The surface covered by this nanobody is a mostly helical patch of tryptophan synthase from Paenibacillaceae. Helices from near both ends of the chain meet a few loops there, mixing charged side chains with small nonpolar areas and accessible backbone.

The target sequence is: MMSSMRSPLNVEAYRAAQERGEALLVGYLVAGDPTIEESFEMIQASAQAGIDIIELGVPSPDPFIDGEVIKRAHKRALDAGASASEGLLDLWRRVRREVPRPIWAMGYKNELVDEGLYRRLVSEGLIDALVLPDSSLEEQIRIQREVGESGIDVIRFINSGMDDATIREICDGATIIYAQSYSGTTGDPMASVNGLSVLCDRIRPHLPEGLLVAGFGLRSPDRVGKAVQSGFDGAVVGSVLVSRCENREKDYLYRLVAEMKLETMGSSTRG

The starting nanobody is: EVQLVESGGGLVQAGGSLRLSCVASGILIEGTLMAWYRQPPGNERDWVATIFDDLTKYADSVKGRFTVSRDNAKNTLYLQMNSLEPEDTATYYCWDYANNIWGQGTLVTVSS

Backbone model:
């Protein structure tokens, strides 16, 4: 089955996961947190332990959508010198070279779009997707047209509060959907696993060829497993990994990721 | 260089048992995520079991009959297969997640 995704690495990751009977595990980490070198070590450990796709966060001085764990990570990364500078790009180049996983750049419009960082990342072949949580659907469509021929997917967002007409509109032309059952900020512990199953059922009919990823409140291996059992092609984990970076707990990060990865096994959509 | 070599396959009658081995070189299996897969004749590769340290998970079709384990001193992964059924006939592979390395496989044939 051919995927609608534009990135060859995203296509291969999805195809390989389906062949192995597993869902994808997407791991969010902030670039340069807690330092540039430690950030690389945490990213590498995550990939070795079970992260199939690295969602790498661009530090922002105003991460207004993110919860407190991730806000502190942005500050640590900026304090470590990981701004939209050659230091940040050198880290990104090293990850692309040494960590054999697709890379999804996550950031706010100010840093990624307005300051032009995404054009540098695209032109150097350093990313496979863009995640812009403060962008509109119109902006996401515009940027997708700009970067699609470069093999880059622009992720769209659906949440449980949207009506079915809105969901259908967002899915039209989408390649990757982040589905969120949340009340307004990332890391909200009130996200319901049952709500994810209902949301998956509302989206899937409109996204027959796209990648559907559960992206909210997945702070334990059990919750990853339940999201995958709900029919998602993948699960995103973030704040729980970022907490391990904050505390410099690389060995615990490694074990936590492996436990989460085990929960993605046996979820084949092929049969 | 990382290599995984499976052994222990063969012909067995239904209801019988076999133990497969996967000897690893170039990596230590302690603290790594490893799995068994199987490929029935003419079919796609199917997940069987995964192990990471003391954590294990099994496909529903083998749960209660198969046990994955490891011997860190011998750097060897095992799959104990009991109450074998003809549908268990397959080439069995071990797999290392981190390096995406597969063994060459060992054939298990379960006769009725």
């Amino acid at each position: 089955m051919m995927s609608s995704m534009r990135s060859p690495l995203n296509v291969e990751a999805y195809r390989a996961a389906q062949e192995r009977g597993e869902a994808l595990l997407v791991g969010y980490l902030v670039a340069g947190d807690p330092t540039i070198e430690e950030s690389f070590e945490m990213i590498q450990a995550s990939a070795q332990a079970g992260i199939d796709i690295i969602e790498l966060g661009v530090p922002s001085p105003d991460p207004f959508i993110d919860g407190e764990v991730i806000k502190r990570a942005h500050k640590r990364a900026l304090d470590a010198g990981a701004s939209a500078s050659e230091g940040l790009l050198d880290l990104w180049r090293r990850v692309r070279r040494e960590v054999p996983r697709p890379i999804w750049a996550m950031g706010y419009k100010n840093e990624l779009v307005d300051e032009g960082l995404y054009r540098r990342l695209v032109s150097e072949g350093l990313i496979d997707a863009l995640v812009l949580p403060d962008s509109s659907l119109e902006e996401q469509i515009r940027i997708q047209r700009e970067v699609g021929e470069s093999g880059i997917d622009v992720i769209r967002f659906i949440n449980s509060g949207m009506d079915d007409a809105t969901i259908r509109e967002i899915c039209d032309g989408a390649t990757i959907i982040y589905a969120q059952s949340y009340s307004g900020t990332t890391g909200d512990p009130m996200a319901s696993v049952n709500g994810l199953s209902v949301l998956c059922d509302r989206i899937r009919p409109h996204l027959p060829e796209g990648l559907l990823v559960a992206g909210f409140g997945l702070r334990s291996p059990d919750r990853v497993g339940k999201a995958v059992q709900s029919g998602f092609d993948g699960a995103v984990v973030g704040s729980v990994l970022v907490s391990r970076c904050e505390n410099r707990e690389k060995d615990y990060l490694y074990r936590l990721v492996a436990e989460m990865k085990l929960e993605t096994m046996g979820s084949s959509t092929r049969g | 260089e990382v290599q995984l070599v499976e052994s222990g396959g063969g012909l067995v009658q239904a209801g019988g048992s076999l133990r497969l081995s996967c000897v690893a070189s170039g990596i230590l299996i302690e603290g790594t995520l490893m799995a068994w897969y199987r490929q029935p004749p003419g079919n796609e590769r199917d997940w069987v079991a995964t192990i990471f340290d003391d954590l294990t998970k099994y496909a529903d079709s083998v749960k209660g009959r198969f046990t994955v384990s490891r011997d860190n001193a011998k750097n060897t992964l095992y799959l104990q297969m009991n109450s074998l059924e003809p549908e268990d006939t397959a080439t069995y592979y071990c797999w290392d997640y981190a390096n995406n390395i597969w063994g060459q496989g060992t054939l298990v044939t379960v006769s009725s």

None of these binders has been made or assayed, so every structure and every effect on binding is a prediction. Residues are numbered sequentially along each chain, without an antibody numbering scheme.

At the start, the binder's CDR2 loop lies along the target helix bearing Y254, R255, A258 and L262. CDR3 reaches the target stretch from Q48 to D52, while binder Y37, W95 and W102 gather around target R20. Each mutant is made from, and compared with, the working design, meaning the best one so far.

What does Y97N do in CDR3 of the starting design? It is predicted to be severely damaging. The tyrosine rests against target Q48, A49, G50 and K261, and hydrogen bonds to D52 and the backbone of G50 and I51. The much shorter asparagine only grazes this area. Binder K57 also loses its bonds to the backbone of target E263 and M265, and new contacts from binder L55 and N100 apparently cannot compensate in this setting. The working design is unchanged.

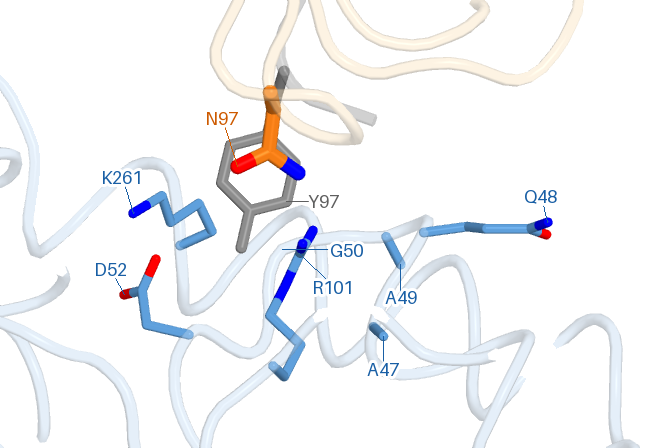
Y97N is shown with the old side chain in gray, the new one in orange and target residues, including Q48, G50, D52 and K261, in blue. In every panel, a dashed line is a polar contact in that particular model; the text goes by what most predictions agree on, which may be fewer bonds.

How does F52K fare in CDR2? This change is also predicted to be highly damaging. The phenylalanine lies against target Y254, R255 and A258, whereas the lysine mutant cannot be placed reliably on the target. Trading a flat ring for a positive charge near R255 is a plausible cause, and the change is dropped.

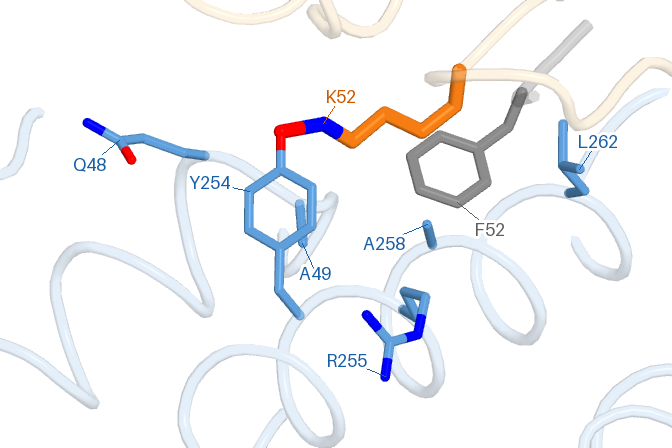
F52K is shown beside target Y254, R255 and A258.

What if N100Q lengthens a CDR3 side chain by one carbon? The prediction is that it is damaging. Asparagine hardly reaches target R20, while glutamine lies against target R101 and hydrogen bonds to it. Binder Y37 and Y97 also pick up target E22. However, binder G31, W47 and K57 lose contacts with target Y254, G266 and E263, respectively. The losses along that helix may outweigh the gains, and N100 stays.

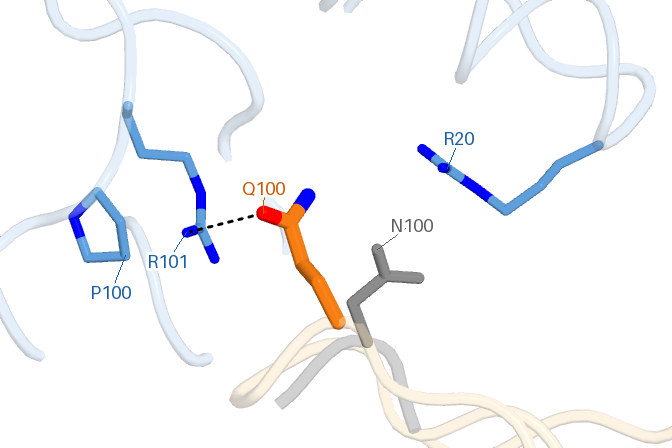
N100Q appears with target R20, P100 and R101.

What comes of adding a hydroxyl to the CDR2 ring with F52Y? This mutant is predicted to be advantageous. Where phenylalanine touches target Y254, R255 and A258, tyrosine keeps only A258, and binder L55 settles against R255. Binder D53 loses its salt bridge to R255, and hydrogen bonds from binder G31 to target Y254 and from binder Y37 to the target R20 backbone disappear. These contacts do not explain the improvement. F52Y enters the working design.

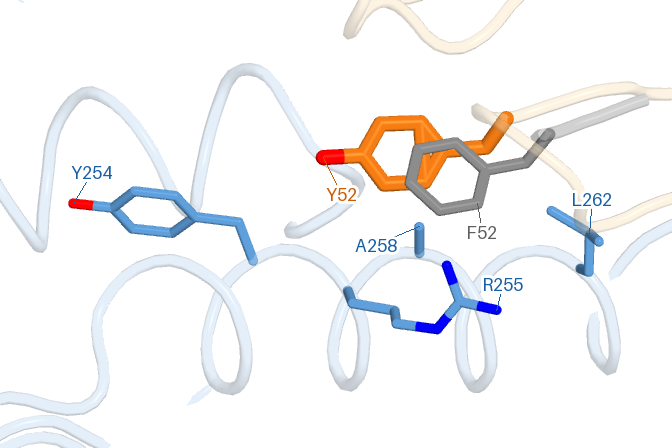
F52Y is drawn against target Y254, R255, A258 and L262.

With Y52 in place, how does N100Q behave? Now it is predicted to be tolerated, with no clear difference either way. Binder residue 100 again trades a faint touch on target R20 for contact with R101. Binder L33 gains target Q48 and A49, and Y37 bonds to target E22, but binder Y97 loses some contacts and K57 loses the salt bridge it makes to target E263 in the working design. The exchange seems about even, so the change is not kept.

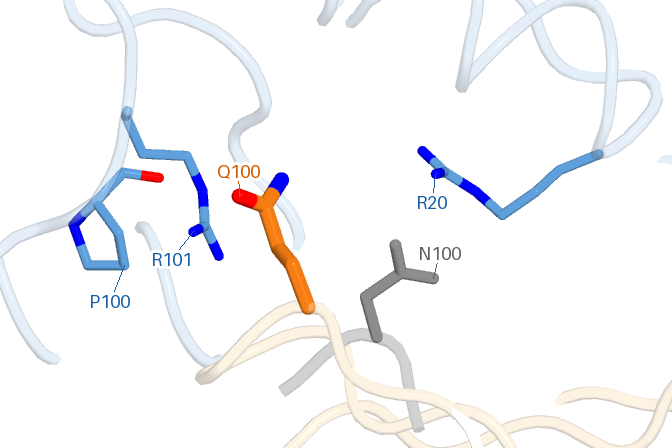
N100Q is seen near target R20, P100 and R101.

What happens when Y97Q puts a flexible amide in place of the CDR3 ring? The change is predicted to be damaging. In the working design, tyrosine touches target Q48, G50 and K261 and bonds to both the D52 side chain and the backbone from G50 to D52. Glutamine still meets G50 and bonds to D52 and R101, but gives up the backbone bonds and the other packing. Gains at binder L33 and Y37 appear insufficient here, and Y97 remains.

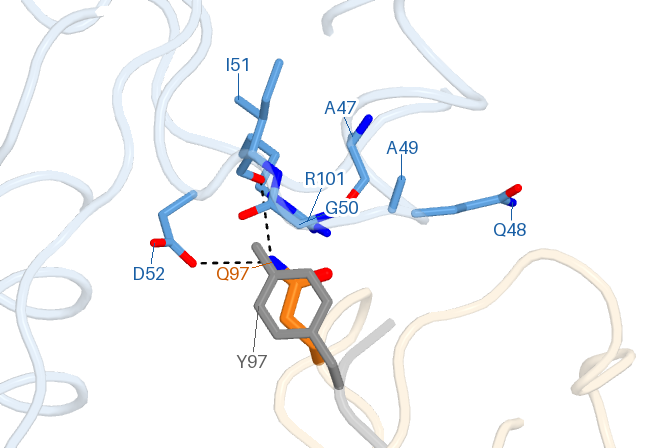
Y97Q is shown among target Q48, G50, I51, D52 and R101.

How does the design respond to K57Y in CDR2? A strongly damaging effect is predicted. Lysine lays its hydrocarbon stem on target L262 and pairs its charged tip with E263. With tyrosine, no dependable arrangement of the complex emerges. A rigid, neutral ring probably cannot fill both roles, and the working design keeps K57.

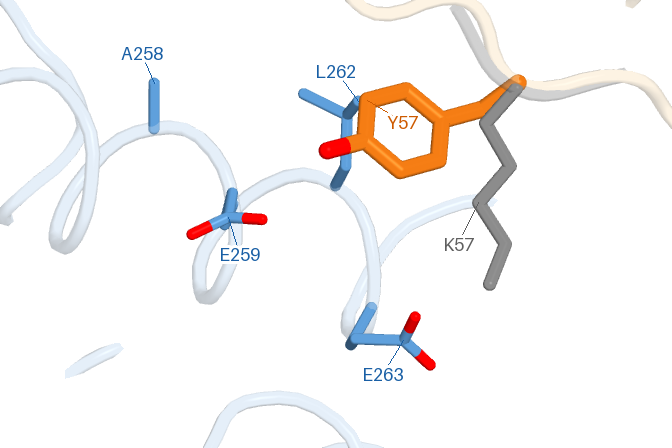
K57Y, with the mutant laid onto the earlier design's pose, is shown near target E259, L262 and E263.

What about L55P, in the same loop? Proline is predicted to be very damaging. Leucine rests against target R255 and E259, whereas proline merely brushes L262. The binder shifts on the target, and its D54 loses the salt bridge to R255. Proline has less reach and restricts the backbone, either of which could unseat CDR2. The change is discarded.

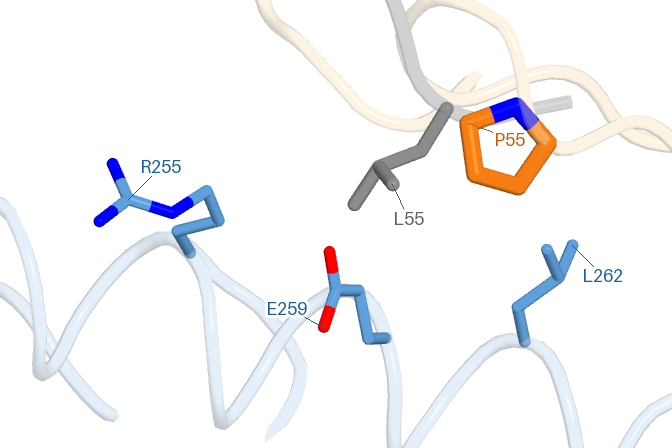
L55P appears beside target R255, E259 and L262.

And if that position takes a charge, through L55E? This too is predicted to be severely damaging. Glutamate might seem a partner for target R255, but the leucine it replaces also touches the acidic E259. The mutant's placement is too uncertain to read contacts from. Taken with the proline result, this suggests that leucine's nonpolar bulk matters, perhaps because it covers the stems of those charged side chains. L55 is retained.

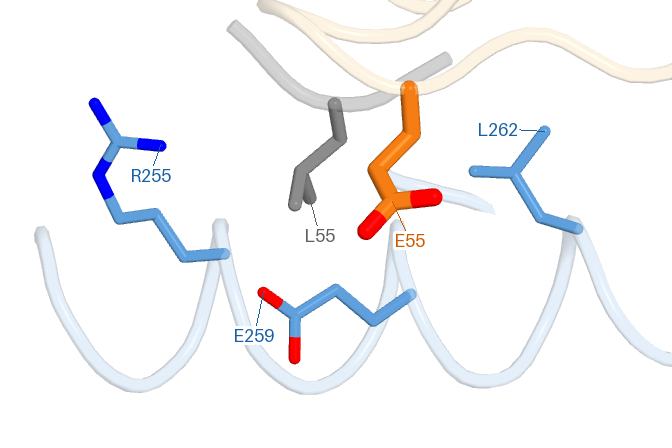
L55E is drawn with target R255, E259 and L262.

What is the effect of L33K in CDR1? It is predicted to be highly damaging. Leucine sits against target K261 and L262, and the lysine mutant finds no well-defined position on the target. A likely reason is that it brings a positive charge into a nonpolar contact, right beside another lysine. The working design holds on to L33.

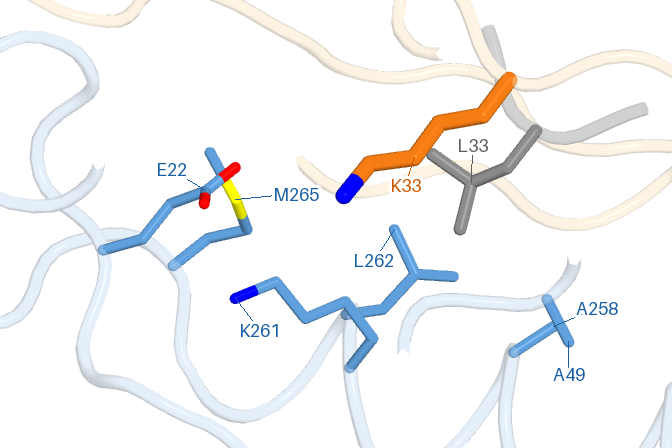
L33K is shown among target A49, K261, L262 and M265.

How does Y52L, which swaps the CDR2 ring for a branched side chain, compare? The swap is predicted to be very damaging. Tyrosine covers target A258, while with leucine the complex cannot be modelled with confidence. Since both lysine and leucine fare badly where phenylalanine and tyrosine serve, the site seems to call for an aromatic ring, whose flat face can lie over a small alanine. Y52 stays.

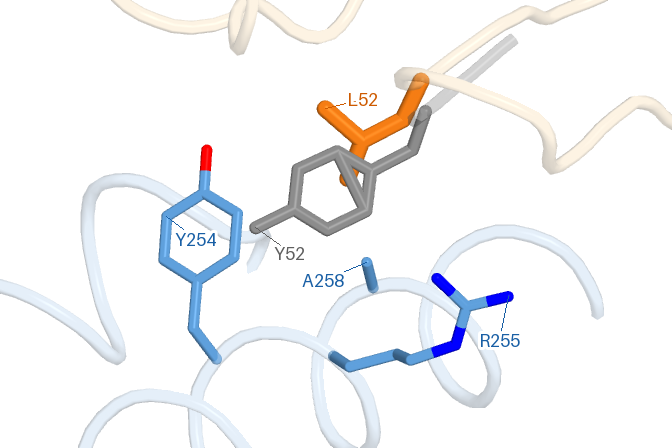
Y52L is seen against target Y254, R255 and A258.

What does a larger ring do in CDR3, as in Y97W? Tryptophan is predicted to be damaging. It keeps contact with target G50 and K261, leans on D52 and hydrogen bonds to E22, but it does not reproduce tyrosine's bonds to the target backbone. Binder Y37 and W102 also come away from target R20, which suggests that the extra bulk disturbs neighboring contacts. The mutant is set aside.

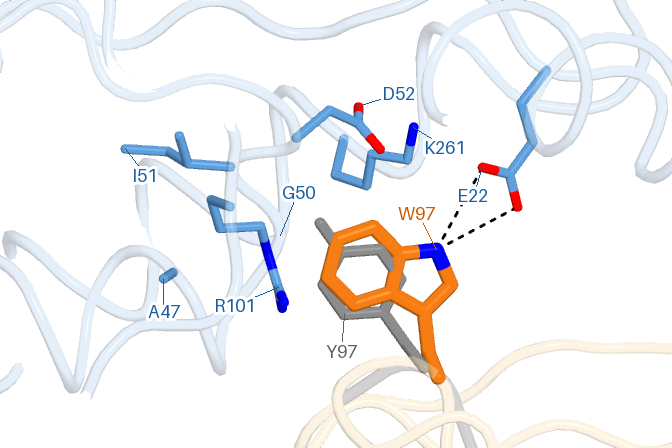
Y97W appears with target E22, G50, D52 and K261.

What if Y97L makes that side chain purely nonpolar? The predicted effect is strongly damaging. Leucine still touches target G50 and K261, but its side chain can form none of tyrosine's hydrogen bonds. Contacts reshuffle elsewhere, including loss of the salt bridge from binder K57 to target E263. Packing alone seems a poor match for a site lined with polar groups, and the change is not adopted.

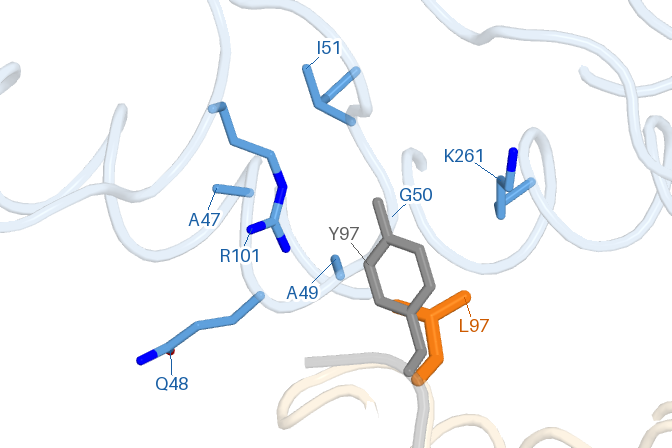
Y97L is drawn near target Q48, G50, I51 and K261.

What follows from removing a CDR2 side chain with D53G? It is predicted to be tolerated, leaving the design about where it was. In the working design, the aspartate has no lasting contact with the target, and glycine makes none either. There is probably little to lose, since the salt bridge to target R255 comes from binder D54. With nothing gained, D53 remains.

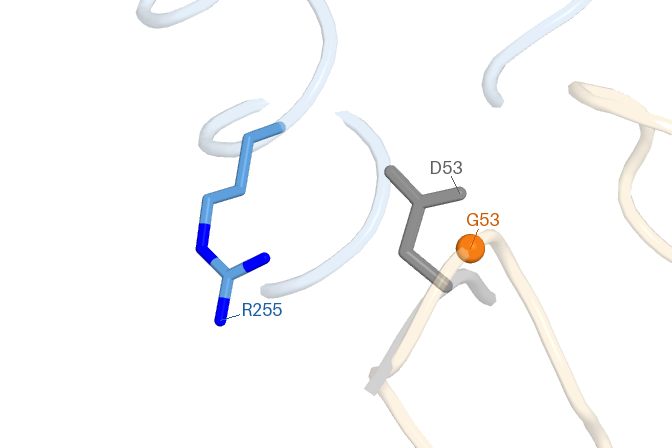
D53G is shown beside target R255.

How does a positive charge in CDR3, introduced by Y97R, play out? It is predicted to be severely damaging. Arginine forms salt bridges with target E22 and D52, but it also comes close to the like charges of R20 and K261 and lacks tyrosine's bonds to the backbone. Binder W102 loses target R20, and binder K57 loses its salt bridge. On a surface of such mixed charge, repulsion may cancel the benefit of new ion pairs. The working design stays as it is.

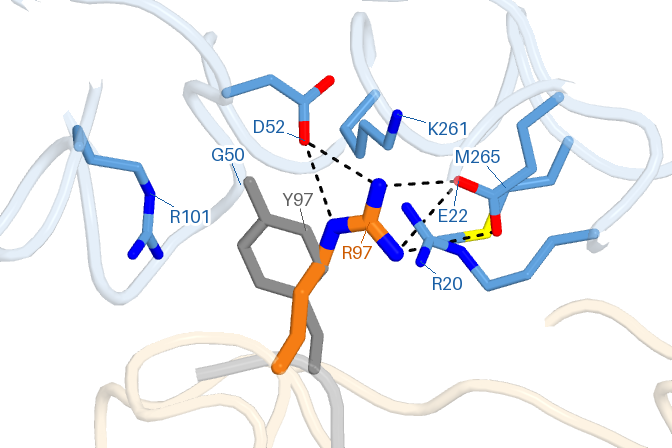
Y97R is seen among target R20, E22, D52 and K261.

What does Y97N do in a design that carries Y52? Here it is predicted to be advantageous. Asparagine gives up tyrosine's bonds to the target stretch from G50 to D52 and instead bonds to the backbone of A47 and Q48, while its own backbone bonds to target R101. Binder L33 gains a backbone-to-backbone bond with target Q48 and contact with A49, and binder Y37 bonds to target E22, although binder K57 loses its salt bridge.

The same gains at L33 and Y37 accompany Y97Q, so the short amide's fit to the target backbone is the likelier explanation. This mutant differs from the earlier, severely damaging Y97N mutant only at binder position 52, which shows how much a change can depend on its background. Y97N joins F52Y in the working design.

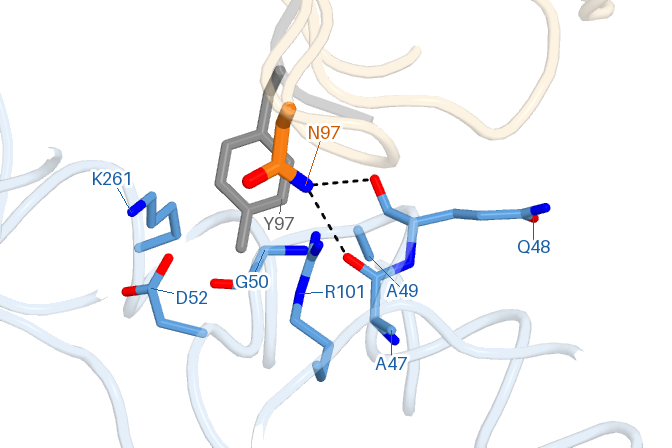
Y97N is drawn with target A47, Q48, G50, D52 and R101.

What happens next door in CDR3 with A98F? The larger side chain is predicted to be advantageous. Alanine touches target Q48 and bonds through its backbone to R101. Phenylalanine preserves these contacts and extends over target Q44, A47, V99 and P100. The ring probably buries a partly nonpolar surface that a methyl group cannot reach, and the change is carried forward.

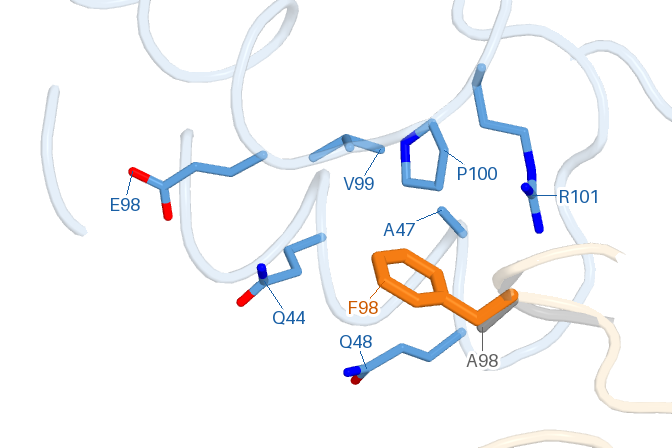
A98F is shown against target Q44, A47, Q48, V99, P100 and R101.

The best design overall is F52Y+Y97N+A98F. Together these changes are predicted to be strongly advantageous relative to the start, and the interface is modelled with confidence.

Its sequence is: EVQLVESGGGLVQAGGSLRLSCVASGILIEGTLMAWYRQPPGNERDWVATIYDDLTKYADSVKGRFTVSRDNAKNTLYLQMNSLEPEDTATYYCWDNFNNIWGQGTLVTVSS

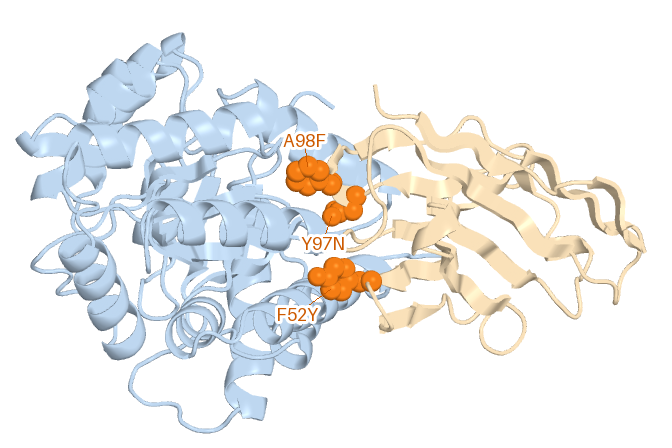
The whole final complex is shown with the target in pale blue, the binder in pale orange and the side chains of F52Y+Y97N+A98F as orange spheres.

Along the target helix from Y254 to G266, the predictions favor an aromatic ring at binder position 52, preferably tyrosine, which in the final model touches target A49, Y254 and A258. They also favor leucine at binder positions 33 and 55, and lysine at 57, whose salt bridge to target E263 is present again in that model. Binder D54 pairs with target R255, binder W47 and T50 cover the end of the helix, and binder Y37, W95 and W102 surround target R20, though no mutant tests these positions.

In CDR3, the predictions favor a neutral side chain at 97 that hydrogen bonds to the target backbone: asparagine when Y52 is present, and tyrosine over asparagine alongside F52. At 98 they favor phenylalanine, reaching toward target V99 and P100. Glycine at binder position 53 and glutamine at 100 offer no predicted gain. The changes to avoid are lysine at 33, a nonaromatic residue at 52, proline or glutamate at 55, tyrosine at 57, and glutamine, tryptophan or especially leucine or arginine at 97.